Researcher: Which surface does this nanobody cover on its target, the Corynebacterium NAD(+) diphosphatase?

Target: MARYLLLDDQGAFPVDQSGRPLYVASAAGESLGVSVHVSDDTYAVRVPREVVRHVSAHGVAYARNFAQNRTISRAVSLLANRARTLFDPADGSPLRYDEAGFVARGDRDWPIFPRLDPAVIGVVVDKRADAILLAENRHRRGFYSCIAGYVEHGENLEEAFAREVKEETGYGCHNVTYWASQPWAMSGSLMMGFFAERTDEPPAAETDGELADIIWATRDDVDRLPLPLPGSLARSLIDTWRAGKHEIRKAGA

Starting nanobody: EVQLLESGGGEVQPGGSLRLSCAASGSILGIRPMSWYRQAPGKQREWVSTIDPGGYAAYAESVKGRFTISRDNAKNTLYLQMSSLRAEDTAVYYCARGRAGVRGSESGMAYWGQGTLVTVKP

Here is the predicted structure of the unmutated complex.
Amino acid sequence: MARYLLLDDQGAFPVDQSGRPLYVASAAGESLGVSVHVSDDTYAVRVPREVVRHVSAHGVAYARNFAQNRTISRAVSLLANRARTLFDPADGSPLRYDEAGFVARGDRDWPIFPRLDPAVIGVVVDKRADAILLAENRHRRGFYSCIAGYVEHGENLEEAFAREVKEETGYGCHNVTYWASQPWAMSGSLMMGFFAERTDEPPAAETDGELADIIWATRDDVDRLPLPLPGSLARSLIDTWRAGKHEIRKAGA
Amino acid sequence: EVQLLESGGGEVQPGGSLRLSCAASGSILGIRPMSWYRQAPGKQREWVSTIDPGGYAAYAESVKGRFTISRDNAKNTLYLQMSSLRAEDTAVYYCARGRAGVRGSESGMAYWGQGTLVTVKP
């Protein structure tokens, strides 16, 4: 039996009494917009906010708090893609989506797939200070998180992370080592997580001004700081270092 | 919330030495870059030196080789060892604690001390 997840354009969806996603058996009679097939018998449908609220007596949740949920992440990504990717960028022809709402084609009949943009995020360690580099973003105040940014054309992931660290904080880093990844559907990204070590050089004189505050957090500071939500890649990286489990290979072992 | 208190200033003969200290107290969160600045009479405040949390330091060209910055993270204390002092080093010396990793940027400093006067006799 088909089941439907109803999402608005801000990633809100209805929840049941236990706070889990509430699926409906039919989207018929709702103010239906774009729909996509997510998996098996599960579909997702773009609806107005008032429809999301009306479906459940237990309120709404937001996709940004469910990044680890594969169904929610895929639903958000595919609905956002279908809502914004309406014309073939090569010739301006209208796109027609397949039955699942995944592959689109225009007049040229070339398949156009949903984008997935690479981004990097990571923890830089100062071994002398036994501390990690955390920052408060100018536009996301109230907590400290890892250094993050998009991969630019021509870079590999390690280069992108070192560049973001240098641009945003003025510090250099090396020994950039992959740890884990996580989809971030709210921005259409695949987040790739790293550990790195600061270089021996003092920081650069200038930064790009993106961060409101930059600190080297000790383990005690990490215990006291407002941090990203549990389940996020940023939080996972911080917790891994805090627990002493971040090292790929210990020196002299 | 963070308070910075400089000490160690005084009068000295040309070629002499002084050691400045800066004690930090209050609600200290994180290890941050710390800097010395100075302001001579009638002049604008100028950057002298910065040390980051790992102990890596940078210096203004005018003091390079004569001044040494250091820090004790456990004591939340910053030091400036000054040697081969010259008359042009006469100034009020300020300790500052950064918001960012930016060397030499006064706007990147979140907290300032009251200053300590260094006078190098002519």
């Amino acid at each position: 039996m088909a089941r439907y997840l109803l999402l608005d354009d801000q990633g809100a969806f209805p929840v049941d009494q236990s706070g889990r996603p509430l699926y409906v058996a039919s989207a018929a009679g709702e103010s239906l917009g774009v729909s996509v097939h997510v998996s098996d018998d599960t579909y997702a449908v773009r609806v107005p906010r008032e429809v999301v609220r009306h479906v459940s007596a237990h309120g709404v949740a937001y996709a940004r708090n469910f990044a680890q949920n594969r169904t929610i992440s895929r639903a958000v990504s595919l609905l956002a893609n279908r809502a914004r990717t309406l014309f073939d960028p090569a010739d301006g022809s209208p796109l027609r989506y397949d039955e699942a709402g995944f592959v689109a084609r225009g007049d040229r009949d070339w398949p156009i797939f949903p984008r997935l943009d690479p981004a990097v995020i990571g923890v830089v360690v100062d071994k002398r200070a036994d501390a990690i580099l955390l920052a408060e973003n100018r536009h996301r105040r109230g907590f400290y998180s890892c250094i993050a940014g998009y991969v630019e054309h021509g870079e590999n992931l390690e280069e992108a992370f070192a560049r973001e660290v240098k641009e945003e904080t003025g510090y250099g880093c090396h020994n950039v080592t992959y740890w884990a990844s996580q989809p971030w559907a709210m921005s259409g990204s695949l987040m790739m997580g790293f550990f790195a070590e600061r270089t021996d050089e003092p920081p650069a004189a200038e930064t790009d001004g993106e961060l409101a505050d930059i600190i080297w957090a000790t383990r005690d500071d990490v215990d006291r700081l407002p941090l990203p939500l549990p389940g996020s890649l940023a939080r996972s990286l911080i917790d891994t270092w805090r627990a002493g489990k971040h090292e790929i290979r210990k020196a002299g072992a | 919330e963070v308070q910075l208190l400089e000490s160690g200033g005084g009068e000295v003969q040309p070629g002499g030495s002084l050691r400045l200290s800066c004690a930090a107290s209050g609600s200290i969160l994180g290890i941050r870059p710390m800097s010395w600045y100075r302001q001579a009479p009638g002049k604008q405040r100028e950057w002298v030196s910065t040390i980051d949390p790992g102990g890596y330091a940078a210096y203004a060209e005018s003091v390079k080789g004569r001044f040494t910055i250091s820090r004790d993270n456990a004591k939340n204390t910053l030091y400036l060892q000054m040697s081969s002092l010259r008359a042009e080093d006469t100034a009020v010396y300020y300790c500052a604690r950064g918001r960012a990793g930016v060397r030499g940027s006064e706007s990147g400093m979140a907290y300032w001390g009251q200053g300590t006067l260094v006078t190098v006799k002519p």

Modeller: A strand around target W216, plus neighbouring loop, strand and helix residues. Numbering is sequential along each chain, not an antibody scheme. All structures and outcomes here are predictions, with no measurements behind them.

Researcher: Round one makes L29I and Y56D in the binder. L29 touches target D221 and L225; Y56 lies against target R198 and hydrogen-bonds to R128 and D200. Binding stays about equal: true or false?

Modeller: False; predicted binding is far worse, with no reliable pose. Aspartate may be repelled by target D200, but either mutation could be responsible.

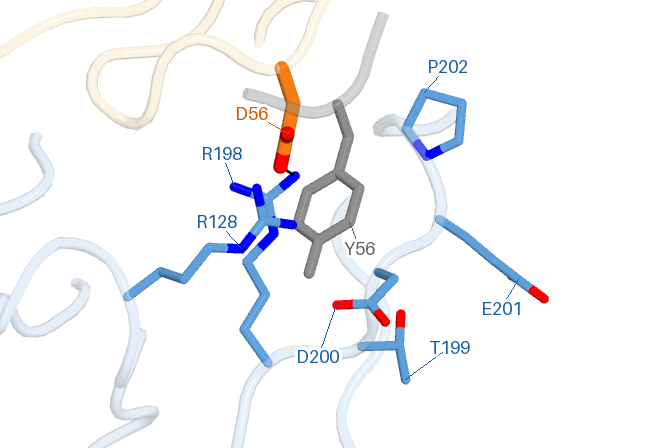
Y56D near target R128, R198 and D200, with the old side chain gray, the new orange and the target blue. Only one of the repeated predictions is pictured each time, with dashes for its possible hydrogen bonds; only those that persist from model to model count as bonds in the text.

Researcher: D52W and P53Y? D52 salt-bridges target R198, and P53 rests on target W216. Weaker or stronger?

Modeller: Far weaker, it is predicted, with no settled placement. Two bulky rings probably crowd the site while sacrificing the salt bridge.

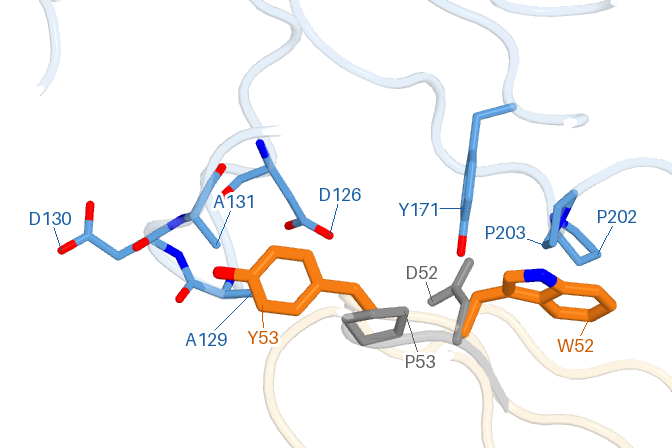
D52W and P53Y overlaid on the earlier pose, near target D126, A129 and Y171.

Researcher: I28 grazes target R224, and P33 grazes target Y171. What happens with I28Y and P33K?

Modeller: Computed binding falls sharply, and the pose becomes uncertain. Those faint contacts don't explain it.

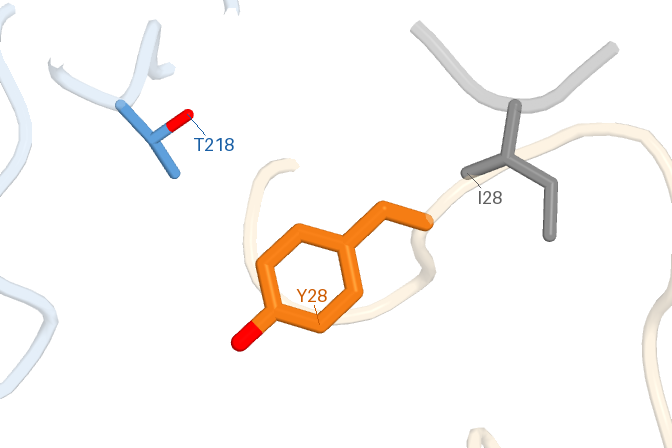
I28Y overlaid on the earlier pose, near target T218.

Researcher: I31L with A100V? I31 pairs backbones with target W216 and touches T218; A100 brushes target I214. Is binding about equal?

Modeller: No, it is predicted to improve, making this the running best. L31 keeps those contacts and also leans on W216, while V100 meets I214. Better hydrophobic fit seems likely, though this round cannot apportion credit.

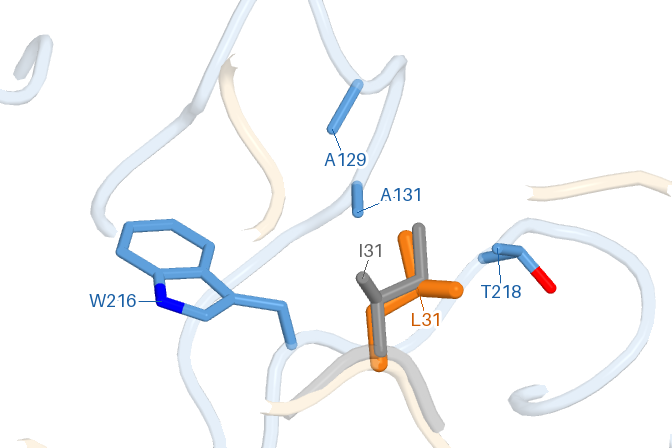
I31L beside target W216 and T218.

Researcher: Y56K replaces the ring lying against target R128, R198 and D200. A weaker or stronger partner?

Modeller: Far weaker in the prediction, without a dependable pose. Both charged replacements have fared badly, suggesting that tyrosine's flat ring and hydroxyl matter.

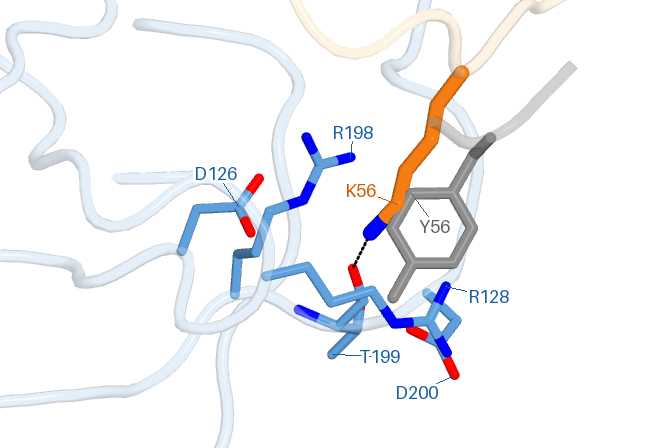
Y56K near target R128, R198 and D200.

Researcher: What does P53V do, where proline touches target W216?

Modeller: Modelled binding is roughly unchanged, so proline stays. Valine touches target W216 and A129, so another compact nonpolar residue apparently fits.

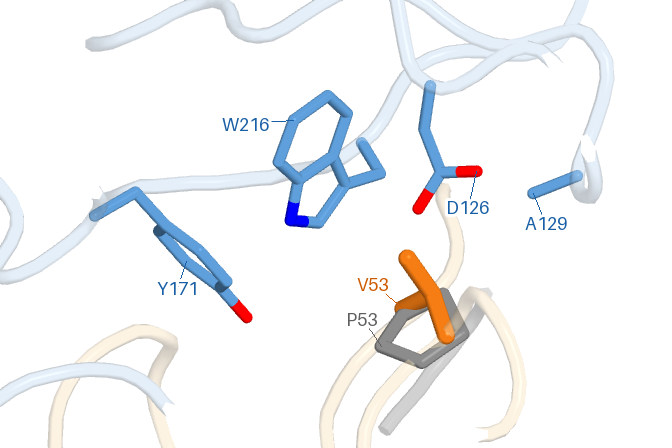
P53V beside target A129 and W216.

Researcher: V100L lengthens the side chain against target I214. True or false: binding holds level?

Modeller: False; it is computed to be far worse, with no convincing pose. Leucine may be too long here.

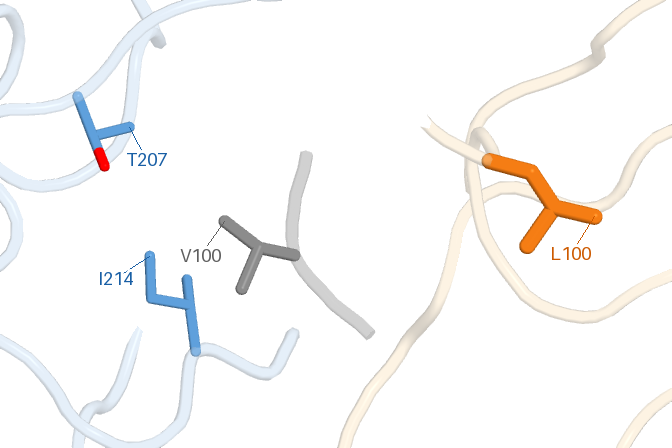
V100L overlaid on the earlier pose, near target T207 and I214.

Researcher: L29 now contacts target R224 and L225. Is L29D weaker or stronger?

Modeller: Much weaker, by prediction, and not reliably placed. Despite the nearby arginine, this spot seems to favor nonpolar packing over charge.

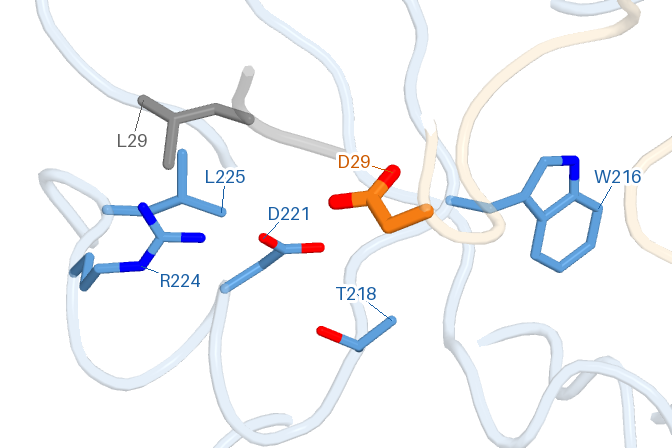
L29D overlaid on the earlier pose, near target D221, R224 and L225.

Researcher: What happens with P33E, where proline only skims target Y171?

Modeller: Predicted binding improves, and E33 joins the running best. It hydrogen-bonds to Y171 and touches target P203, while binder R32 and R99 gain bonds to the target backbone. Glutamate's reach and hydrogen-bond acceptors probably help.

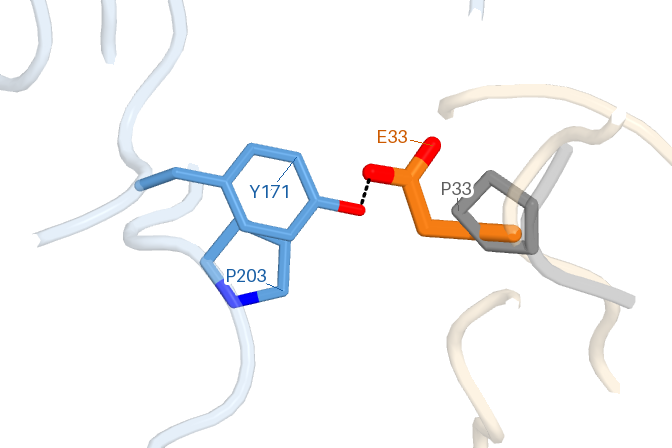
P33E beside target Y171 and P203.

Researcher: V100 now has no consistent target contact. Does V100A bind about equally?

Modeller: No, it is modelled as worse. Alanine only grazes target I214, and binder R99 loses its bond to target T169. Valine may be the size that best supports the CDR3 loop.

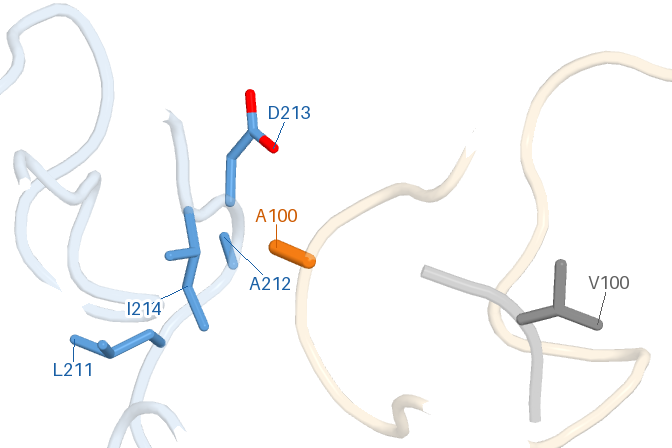
V100A near target A212 and I214, with the old binder overlaid on the new pose.

Researcher: L31M with E33S? L31 contacts target W216 and T218; E33 contacts target Y171 and P203. Stronger or weaker?

Modeller: Weaker, the prediction says. The hydrogen bonds to W216 and Y171 survive, but methionine's packing shifts from T218 to W216, and serine misses P203. Either change could contribute.

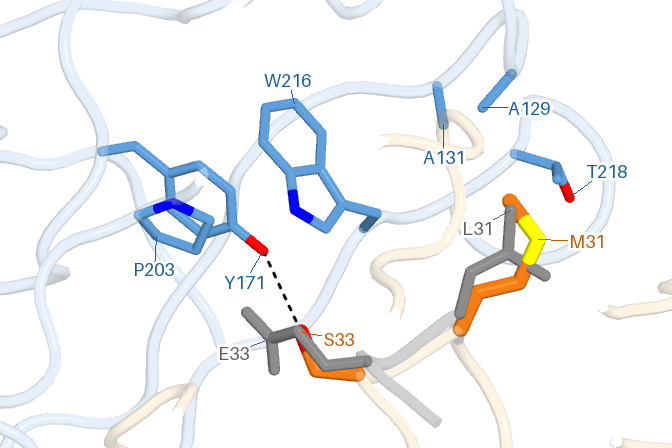
L31M and E33S near target Y171, P203, W216 and T218.

Researcher: E106 hardly reaches target R138 and A212. What follows from E106P?

Modeller: Little change in expected binding, so E106 stays. Proline makes no lasting contact, suggesting a peripheral position.

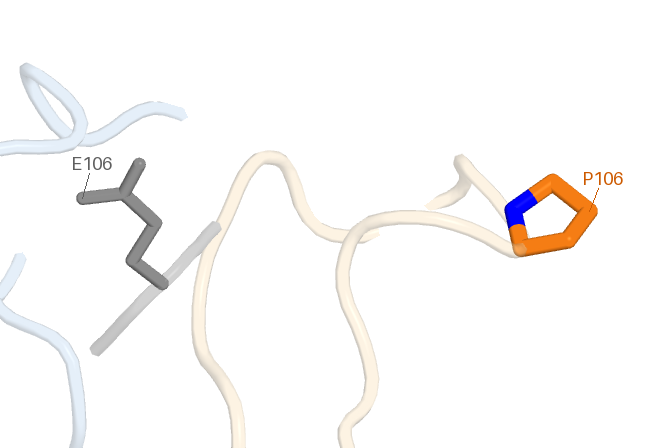
E106P, with the old binder overlaid on the new pose and no target residue close enough to draw.

Researcher: E33R reverses the charge beside target Y171 and P203. About equal: true or false?

Modeller: False; predicted binding is far worse, with no trustworthy pose. A long positive side chain may be unsuitable, which also fits the P33K round.

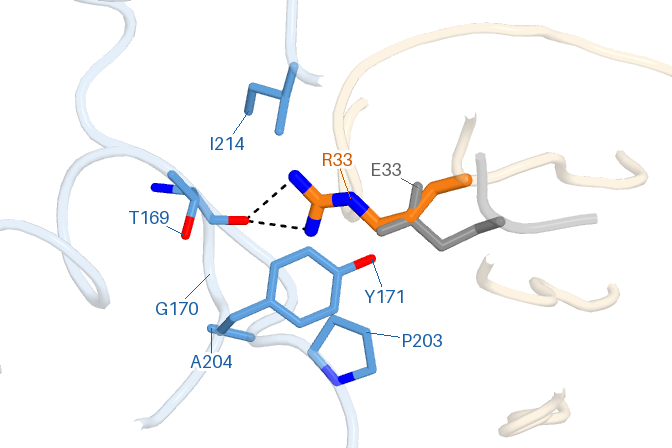
E33R near target Y171 and P203.

Researcher: L31I restores isoleucine against target W216 and T218. Weaker or stronger?

Modeller: Far weaker, as computed. Isoleucine keeps both contacts, although binder E33 loses target P203 and binder A58 gains target P202. The contacts don't explain so large a drop.

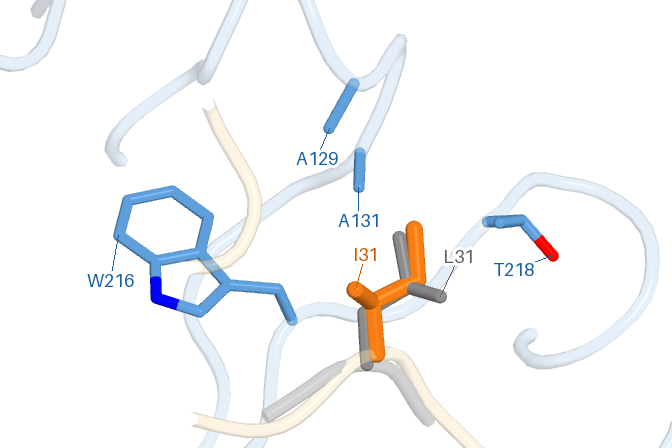
L31I beside target W216 and T218.

Researcher: D52 touches target Y171 and salt-bridges R198, but sits near the target's negative D126. What happens with D52Q?

Modeller: Modelled binding weakens greatly, leaving no clear pose. The salt bridge probably outweighs any repulsion.

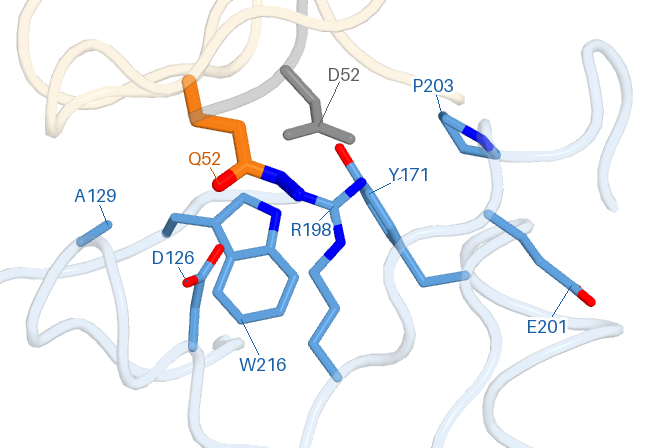
D52Q near target D126, Y171 and R198.

Researcher: E33Y and E106D? E33 bonds to target Y171, while E106 skims target R138 and A212. Is binding about the same?

Modeller: No, it is predicted to be far worse, and placement is uncertain. Since position 106 tolerates proline, tyrosine's bulk is the likelier cause, though it isn't isolated.

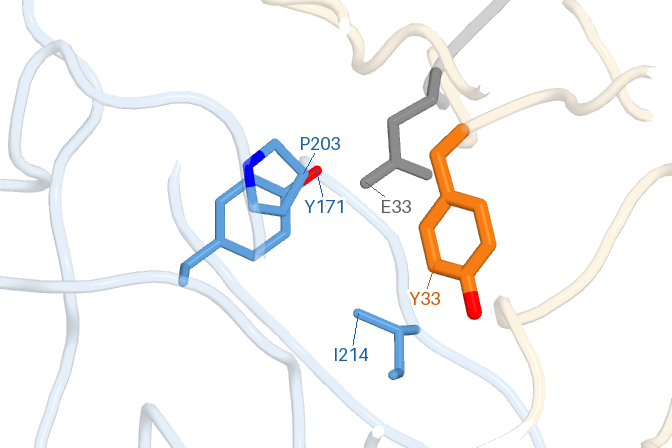
E33Y near target Y171, P203 and I214.

Researcher: G104 has no regular contact with the target. Is G104Y a weaker or stronger partner?

Modeller: Stronger, by prediction, and it becomes the running best. Tyrosine hydrogen-bonds to the backbone of target P203 and rests on A205. Binder V100 gains target L211 and A212, though binder R32, E33 and R99 each lose a contact. The ring plausibly anchors CDR3 on this target loop.

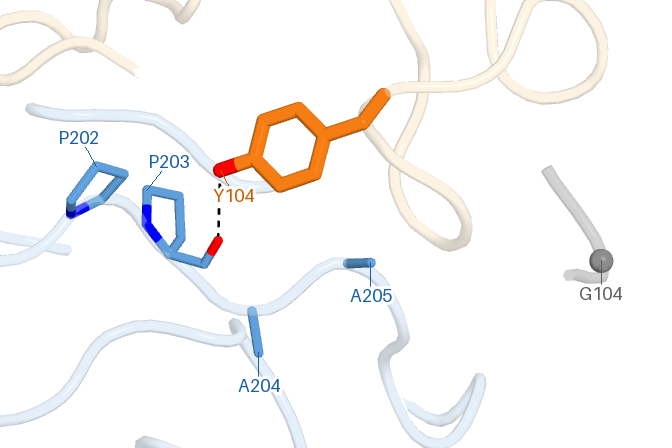
G104Y near target P203 and A205, with the old binder overlaid on the new pose.

Researcher: Which design is best overall?

Modeller: The one carrying I31L, P33E, A100V and G104Y. It is predicted to bind far better than the start, with a confidently modelled interface.

Final nanobody: EVQLLESGGGEVQPGGSLRLSCAASGSILGLREMSWYRQAPGKQREWVSTIDPGGYAAYAESVKGRFTISRDNAKNTLYLQMSSLRAEDTAVYYCARGRVGVRYSESGMAYWGQGTLVTVKP

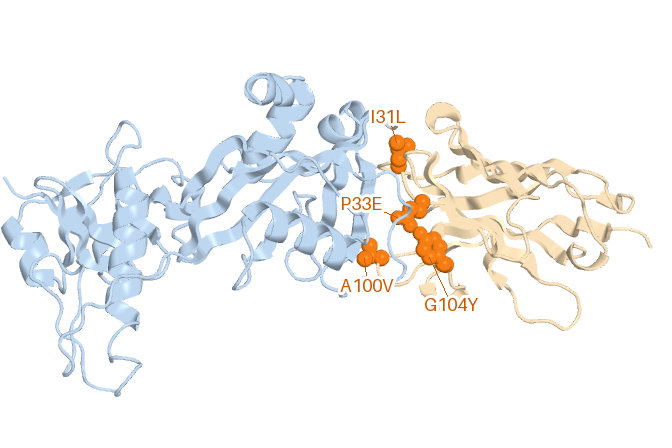
The final complex, target pale blue and binder pale orange, with mutated side chains as orange spheres.

Researcher: What does this target want from a binder?

Modeller: In CDR1, the predictions favor leucine at 29 against the target's R224 and L225, leucine at 31 pairing backbones with target W216, and glutamate at 33 reaching target Y171. Binder R32 salt-bridges target D213, although no round varies it.

In CDR2, they favor aspartate at 52 for target R198, a compact nonpolar residue at 53, and tyrosine at 56 across target R128, R198 and D200. In CDR3, they favor valine at 100 against the target strand and tyrosine at 104, which joins binder G101 and R103 in bonding to the backbone of the target loop from P203 to T207.

They argue against aspartate at 29, isoleucine at 31, positive or probably aromatic residues at 33, losing the charge at 52, adding one at 56, and shrinking or lengthening the valine at 100.